# Swapping side chains on a nanobody against an NmrA-like protein

The starting design was a 113-residue nanobody (VHH) modelled against an NmrA-like domain-containing protein from Dothideomycetes. Every structure and outcome here came from computer prediction rather than a laboratory assay.

Target sequence, possibly one domain of the full protein: MYIDFVPSLVGTENIIRGPAGSGRVSIVAREDIARLAAAVLADPDRYVGVTYDVTGREALSMEEIAATIGAARGREVRFYDETVEEAYASREGYGVPGWQLDAWVSTYTAIRSGILAPVSNALEYVTGRAPMTLAEYFGANPE

Starting nanobody: EVQLVESGGGVVQPGGSLRLSCVASRIIVGEIIMAWYRQTPGNQRDWLATILRGGITGYADSVKGRFTVSRDNAKNTVYLQMNSLRPEDTALYYCRDYSNNYWGQGTLVTVSS

Structure prediction before any mutation:
């Protein structure tokens, strides 16, 4: 999950909703991924045959993501932990194919499972600078 | 289990100041997101201020410039410094462990002329 996408999760009434439970996700800014790619392309022989897990700097729950957005915006943002059934029901009005609904809902259930929580130091190791946190991203992109 | 204990509430005249404290147990306040809320009779709890893991703070527009959230990791305590208090600030004030969703019992602040 990209940090850049996170603001779009906030729906009406300042609520993010989805079946994430208390799961955590290590989100990363697209700018930081671009820095990694630039560093690799600038010295390709150094990185031949190497695979990195690219992650953000910290794992956050959806509650913590909502709190961070709210602090940046000067408003409370809440997270509503839906059941899977609720998540499909709440998204019916978008008029999208069933595979798109599955993709949206599965992002949150992946968070719930914990599979998105691991944090690596690959970005800092390759680029010499840690990736930005969600809070730092909002400081750089005020509303 | 996490316990949050607010204190420092009381009666103060308009224009006065108070510092609320929230002492935490079984968590480390510097490693989580902490927030302050208040509640007036007949209303929902209103978010006031948040302090993030890195010490970055955010405030509701209604209190920005008058209230300051801070923390003292050595005392495992979060503070709300309230200045230029107004009668409409009269409320029950709560701290919240946002990361684990625990609430304190609240401390009453009364601002009256």
């Amino acid at each position: 999950m990209y940090i850049d996408f996170v603001p779009s999760l906030v729906g009406t009434e300042n609520i993010i909703r989805g079946p994430a439970g208390s799961g955590r996700v290590s989100i990363v800014a697209r700018e930081d991924i671009a820095r990694l790619a630039a560093a690799v392309l600038a010295d390709p022989d150094r990185y031949v045959g190497v695979t990195y897990d690219v992650t953000g700097r910290e794992a956050l729950s959806m509650e913590e993501i909502a709190a961070t957005i709210g602090a940046a915006r000067g408003r409370e943002v809440r997270f509503y932990d839906e059941t899977v059934e609720e998540a499909y029901a709440s998204r019916e009005g978008y008029g999208v194919p069933g595979w798109q609904l599955d993709a949206w809902v599965s992002t949150y259930t992946a968070i719930r499972s914990g599979i998105l929580a691991p944090v690596s130091n690959a970005l800092e190791y390759v680029t010499g600078r840690a990736p930005m946190t969600l809070a730092e991203y909002f400081g750089a992109n005020p509303e | 289990e996490v316990q949050l204990v607010e204190s420092g509430g009381g009666v103060v005249q308009p224009g006065g100041s108070l510092r609320l404290s929230c002492v935490a147990s079984r968590i480390i306040v510097g490693e989580i997101i902490m927030a302050w809320y208040r509640q007036t009779p007949g209303n929902q709890r209103d978010w006031l201020a948040t302090i993030l893991r890195g010490g970055i703070t955010g405030y509701a527009d209604s209190v920005k410039g008058r209230f300051t959230v801070s923390r003292d990791n050595a005392k495992n305590t979060v503070y709300l410094q309230m200045n230029s208090l107004r009668p409409e600030d009269t409320a029950l004030y709560y701290c919240r462990d946002y990361s684990n969703n625990y609430w304190g019992q609240g401390t009453l602040v009364t601002v009256s002329s």

Residues are numbered sequentially along each chain, not by an antibody scheme.

The nanobody sat against a helical stretch of the target, from E63 to A71, and the loops nearby. I33 in CDR1 rested against the target's E64 and A67. In CDR2, T50 met target A71, L52 met T68 and I56 met A135. R53 formed salt bridges with the target's E58 and E64, while lying close to the like charge of its R24.

In CDR3, Y98 lay against target E63 and A67 and hydrogen-bonded to the backbone of V77, and S99 hydrogen-bonded to E64. The framework took part too: W47 covered the target's A71, G74, R75 and E76, and Y37 hydrogen-bonded to E76.

A script chose the swaps. Each variant was built on the incumbent, the best design up to that point, and compared with it.

## 1. G to N at position 58, S to N at position 99

With asparagine at both position 58 in CDR2 and position 99 in CDR3, the modelled interaction got weaker. G58 had only grazed the target's A71, while S99 had hydrogen-bonded to its E64. The variant could not be placed reliably on the target. Either larger side chain may have crowded the interface, but the pair could not be separated. The starting design stayed.

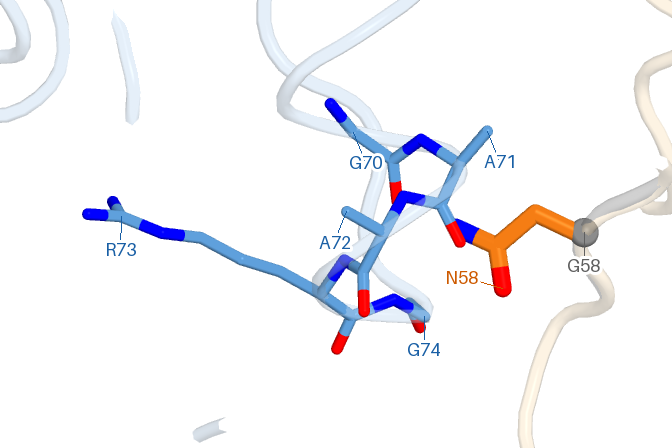
G to N at position 58 near target G70 to G74, with the variant laid onto the earlier pose, the old side chain gray, the new one orange and target residues blue. Only one of the repeated predictions is pictured each time, with dashes for its possible hydrogen bonds; the description keeps to bonds found in a majority of the models.

## 2. V to F at position 29, E to D at position 31

These two CDR1 swaps strengthened the modelled interaction, and both were carried forward. Neither position held a consistent contact with the target, before or after. Elsewhere, the binder's L52 gained contact with target A71, while I33 lost target A67 and Y98 lost its hydrogen bond to the backbone of target V77. The loop may have settled differently, but neither swap could be credited alone.

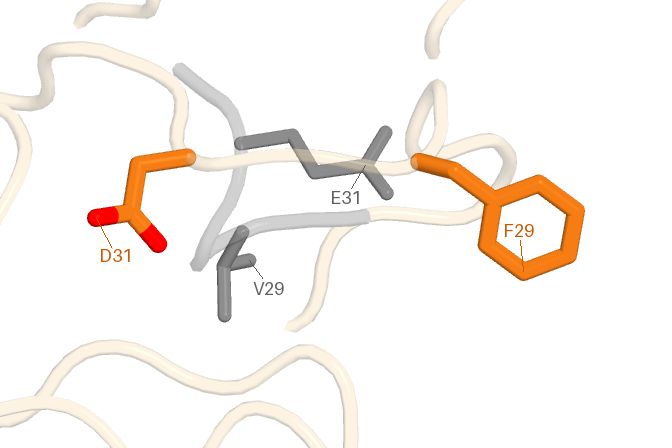
V to F at position 29 and E to D at position 31, with no target residue close enough to draw.

## 3. T to W at position 50, S to V at position 99

Swapping T50 in CDR2 for tryptophan and S99 in CDR3 for valine left the modelled interaction far weaker. T50 had rested against target A71, and S99 had hydrogen-bonded to target E64 and, through a backbone bond, to R24. No dependable pose remained. Tryptophan may have been too large to fit against the helix, and valine has no hydroxyl to offer E64, so either could have been responsible. Both were dropped.

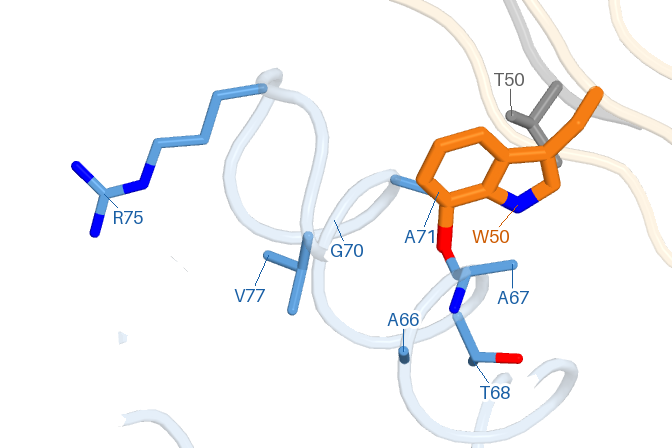
T to W at position 50, shown with target residues including A67, T68, G70 and A71.

## 4. R to F at position 53

The modelled interaction weakened sharply when phenylalanine replaced R53 in CDR2. The arginine had formed a salt bridge with target E64, despite the positive charge of target R24 nearby. Phenylalanine cannot pair with a carboxylate, and the variant found no convincing placement. The salt bridge was probably worth more than any relief from repulsion, and arginine stayed.

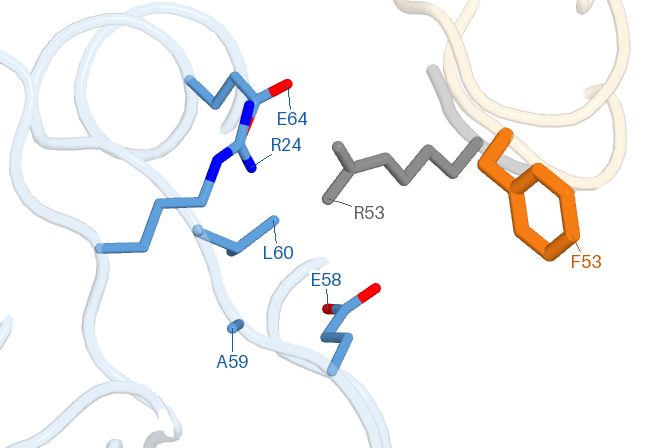
R to F at position 53, with target R24, E58, L60 and E64.

## 5. F to V at position 29, N to D at position 100

Restoring valine at position 29 while placing aspartate at position 100 in CDR3 gave a weaker modelled interaction. Neither site touched the target consistently in either design, so contacts did not explain it. Phenylalanine may have been helping CDR1, or the added negative charge may have suited this glutamate-rich site poorly. The incumbent kept F29 and N100.

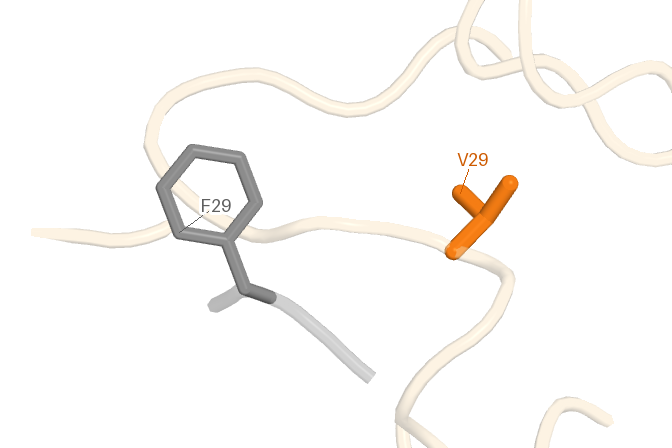
F to V at position 29, with the old binder laid onto the new pose and no target residue close enough to draw.

## 6. Y to K at position 98

Lysine in place of Y98 in CDR3 made the modelled interaction much weaker. The tyrosine had lain against target A67, and without it the pose became uncertain. A positive charge might seem well suited to the target's nearby glutamates, but a flexible lysine probably could not replace a flat ring lying on an alanine. Y98 was retained.

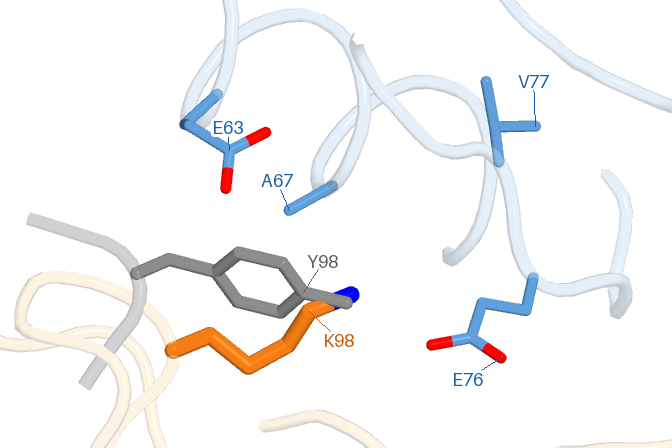
Y to K at position 98, with target E63, A67, E76 and V77.

## 7. G to A at position 58

Adding a single methyl group at position 58 caused a large drop in the modelled interaction. Glycine had only brushed target A71, yet the alanine variant had no reliable pose. There may be no room for a side chain here, or the binder may need a backbone shape that glycine adopts most easily. The swap was discarded.

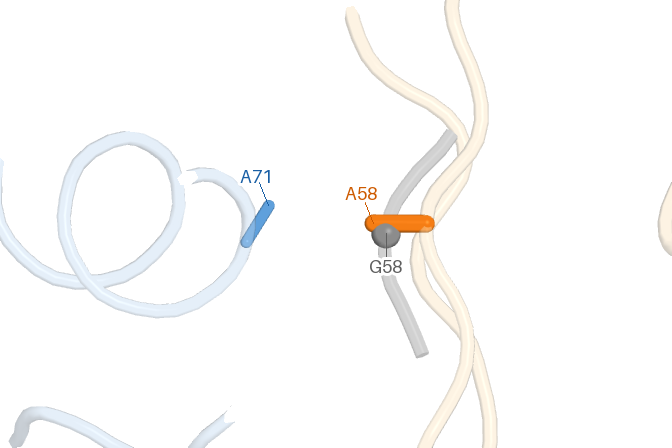
G to A at position 58, with target A71.

## 8. T to S at position 50

Trimming T50 to serine left the modelled interaction about the same. Threonine had sat snugly against target A71, whereas serine, one methyl group smaller, made only a glancing contact. That methyl apparently contributed little. With nothing gained, the incumbent kept threonine.

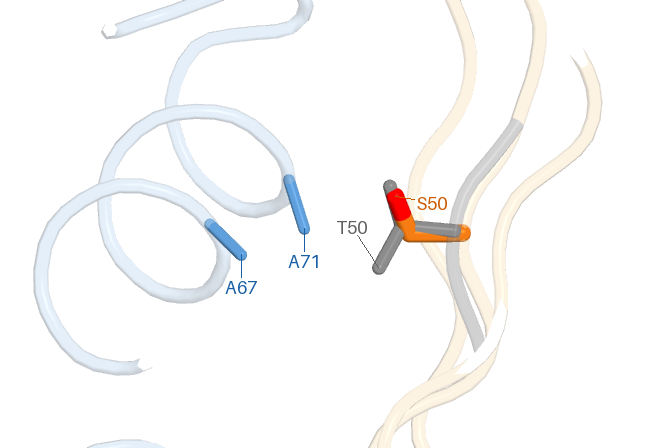
T to S at position 50, with target A67 and A71.

## 9. R to L at position 53

With leucine at position 53, the modelled interaction got weaker. The salt bridge to target E64 disappeared, as did the close approach to target R24, and leucine found no lasting contact of its own. Both hydrophobic replacements had now fallen short, which suggested that this charged patch called for a charged partner. R53 remained.

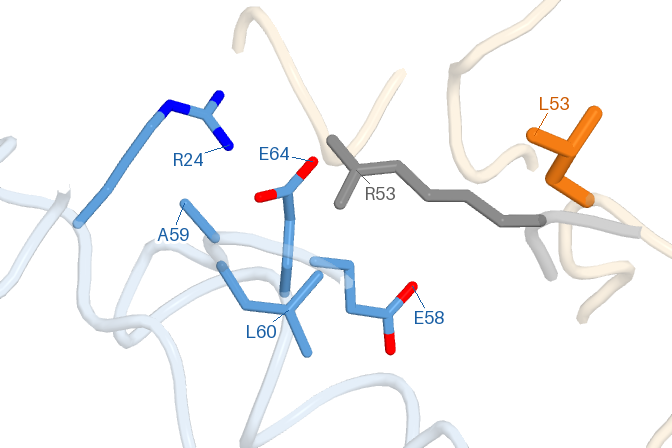
R to L at position 53, with target R24, E58, L60 and E64.

## 10. G to K at position 58

A lysine at position 58 weakened the modelled interaction greatly. Glycine's light touch on target A71 gave way to a complex that could not be modelled with confidence. Since alanine had also fared badly, the likelier problem was the loss of glycine itself rather than the added charge. The incumbent was unchanged.

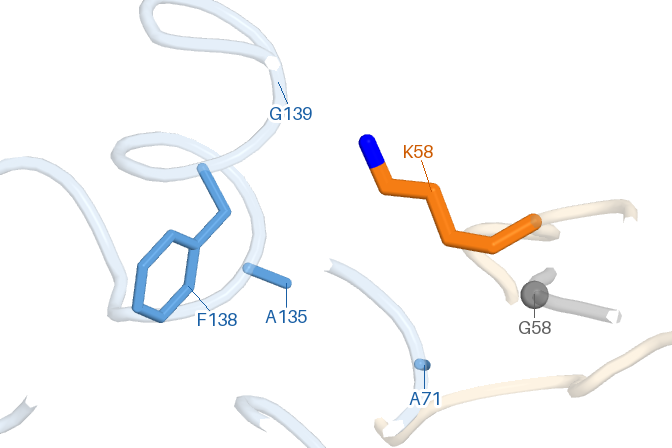
G to K at position 58, with target A71, A135, F138 and G139.

## 11. I to S at position 32

The modelled interaction got stronger when I32 in CDR1 became serine, and this variant took over as the incumbent. Neither residue made regular contact with the target, so the interface offered no direct explanation. A smaller side chain may have helped the loop position its neighbor, I33.

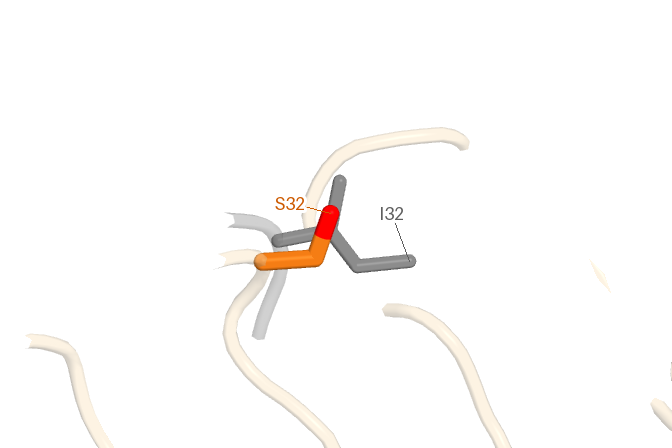
I to S at position 32, with no target residue close enough to draw.

## 12. I to L at position 33

Exchanging I33 in CDR1 for leucine strengthened the modelled interaction, and the swap was kept. Both residues leaned against target E64. They are equally large, but leucine branches one carbon farther from the backbone, which may have given a better fit along the nonpolar part of the glutamate side chain.

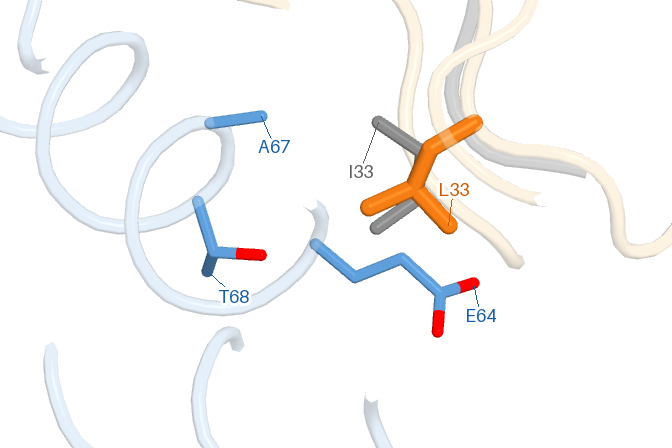
I to L at position 33, with target E64, A67 and T68.

## 13. S to N at position 32

Asparagine at position 32 produced a weaker modelled interaction. Like serine, it did not consistently reach the target, so contacts again gave no answer. Serine had now outperformed both a larger hydrophobic residue and a larger polar one, hinting that small size mattered to the loop. S32 stayed.

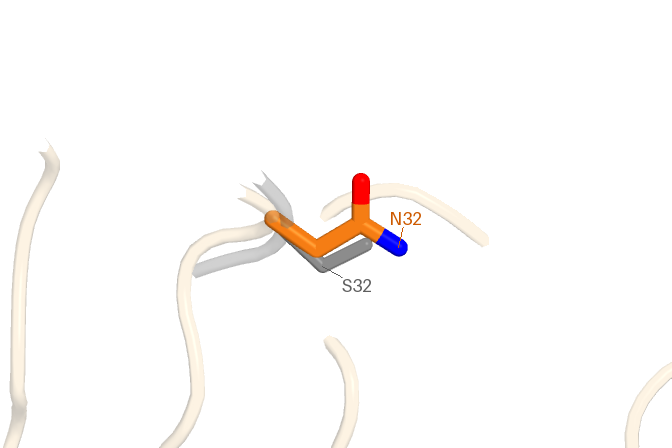
S to N at position 32, with no target residue close enough to draw.

## 14. Y to W at position 98, S to G at position 99

This double swap in CDR3 made the modelled interaction far weaker. Y98 had covered target A67, while S99 had nestled against target E64, hydrogen-bonding to it and making a backbone bond with R24. The variant had no trustworthy pose. The bigger ring may not have fitted, or glycine may have cost the E64 bond and loosened the loop. Neither swap was kept.

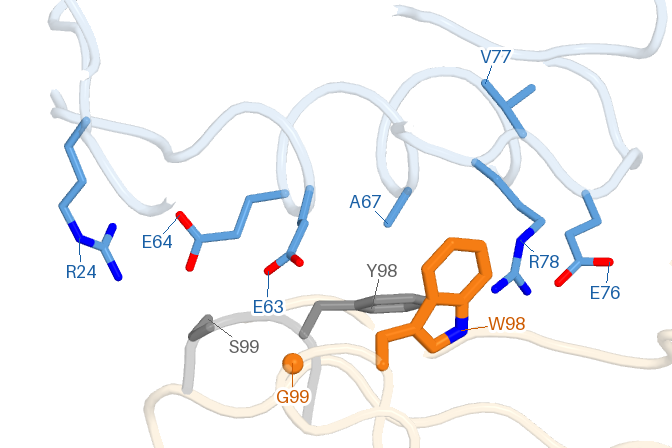
Y to W at position 98 and S to G at position 99, with target residues including R24, E63, E64 and A67.

## 15. L to Y at position 52

Tyrosine in place of L52 in CDR2 brought a steep fall in the modelled interaction. Leucine had rested on both T68 and A71 of the target. Tyrosine kept T68, hydrogen-bonded to its backbone and reached A135, but lost A71. The binder's R53 also moved away from target R24. Those apparent gains did not compensate, perhaps because the ring fitted the helix less well than leucine, which was retained.

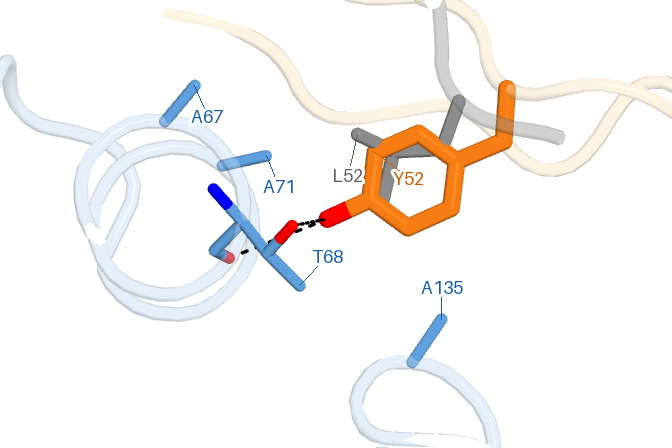
L to Y at position 52, with target A67, T68, A71 and A135.

## 16. G to D at position 55

The modelled interaction was essentially unchanged by aspartate at position 55 in CDR2. Neither the glycine nor its replacement engaged the target consistently, so the new charge probably sat clear of the interface. The incumbent kept G55.

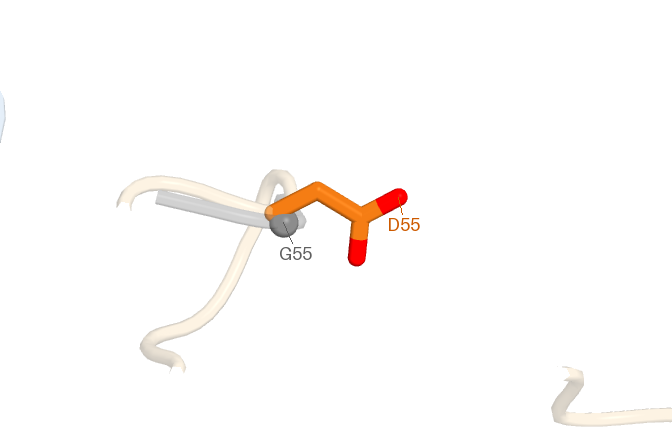
G to D at position 55, with no target residue close enough to draw.

## 17. L to D at position 52, G to I at position 58

Together, these CDR2 swaps left the modelled interaction much weaker. L52 had covered target T68 and A71, with G58 just reaching A71, and the variant could not be positioned with any certainty. Aspartate would put a charge against a largely nonpolar patch, but losing G58 had been costly on its own, so the blame could not be assigned. Both were dropped.

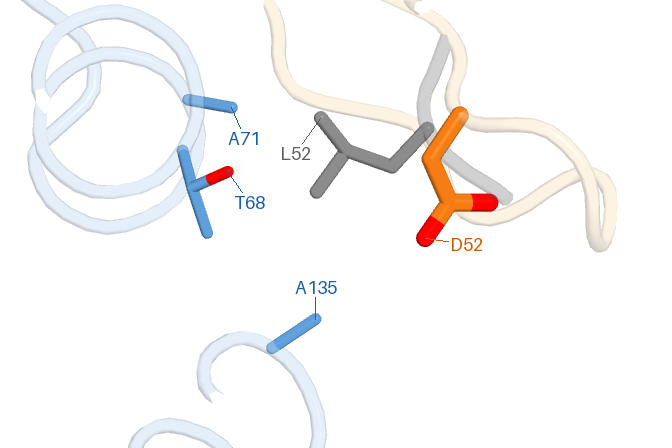
L to D at position 52 near target T68, A71 and A135, with the variant laid onto the earlier pose.

## What this target wants from a binder

The best design was variant 12, which differed from the start by four CDR1 swaps: V to F at position 29, E to D at position 31, I to S at position 32 and I to L at position 33. Its modelled interaction was far stronger than the starting design's, though the predicted interface was only moderately confident.

Final nanobody: EVQLVESGGGVVQPGGSLRLSCVASRIIFGDSLMAWYRQTPGNQRDWLATILRGGITGYADSVKGRFTVSRDNAKNTVYLQMNSLRPEDTALYYCRDYSNNYWGQGTLVTVSS

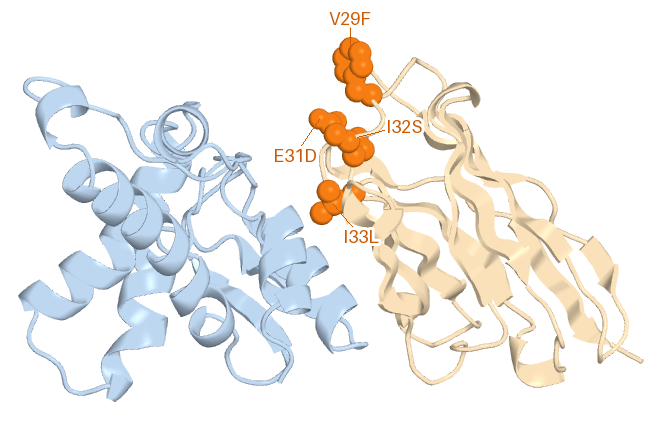
The whole final complex, with the target pale blue, the binder pale orange and the side chains that differ from the start as orange spheres.

The predictions favored compact, mostly nonpolar contacts along the target's helix: leucine at binder position 33 against E64, leucine at 52 against T68 and A71, and threonine or serine at 50 beside A71. They also favored tyrosine at 98 over target A67, and glycine at 58.

Around the target's acidic residues, they favored positive charges and hydrogen bond donors. In the final model, the binder's R53 paired with target E58 and E64, R96 paired with E63, and S99 hydrogen-bonded to E64 and R24. The framework's Y37 bonded to target E76, and W47 covered A71 and the loop after it. R96, Y37 and W47 were never swapped, and S99 was only changed alongside other residues, so their individual worth remained uncertain.

The swaps to avoid, by these predictions, were any side chain at 58, a hydrophobic residue at 53, tyrosine at 52 and lysine at 98. The favored approach was to preserve that core and tune CDR1, including a small serine at 32, where even a residue off the interface changed the modelled interaction.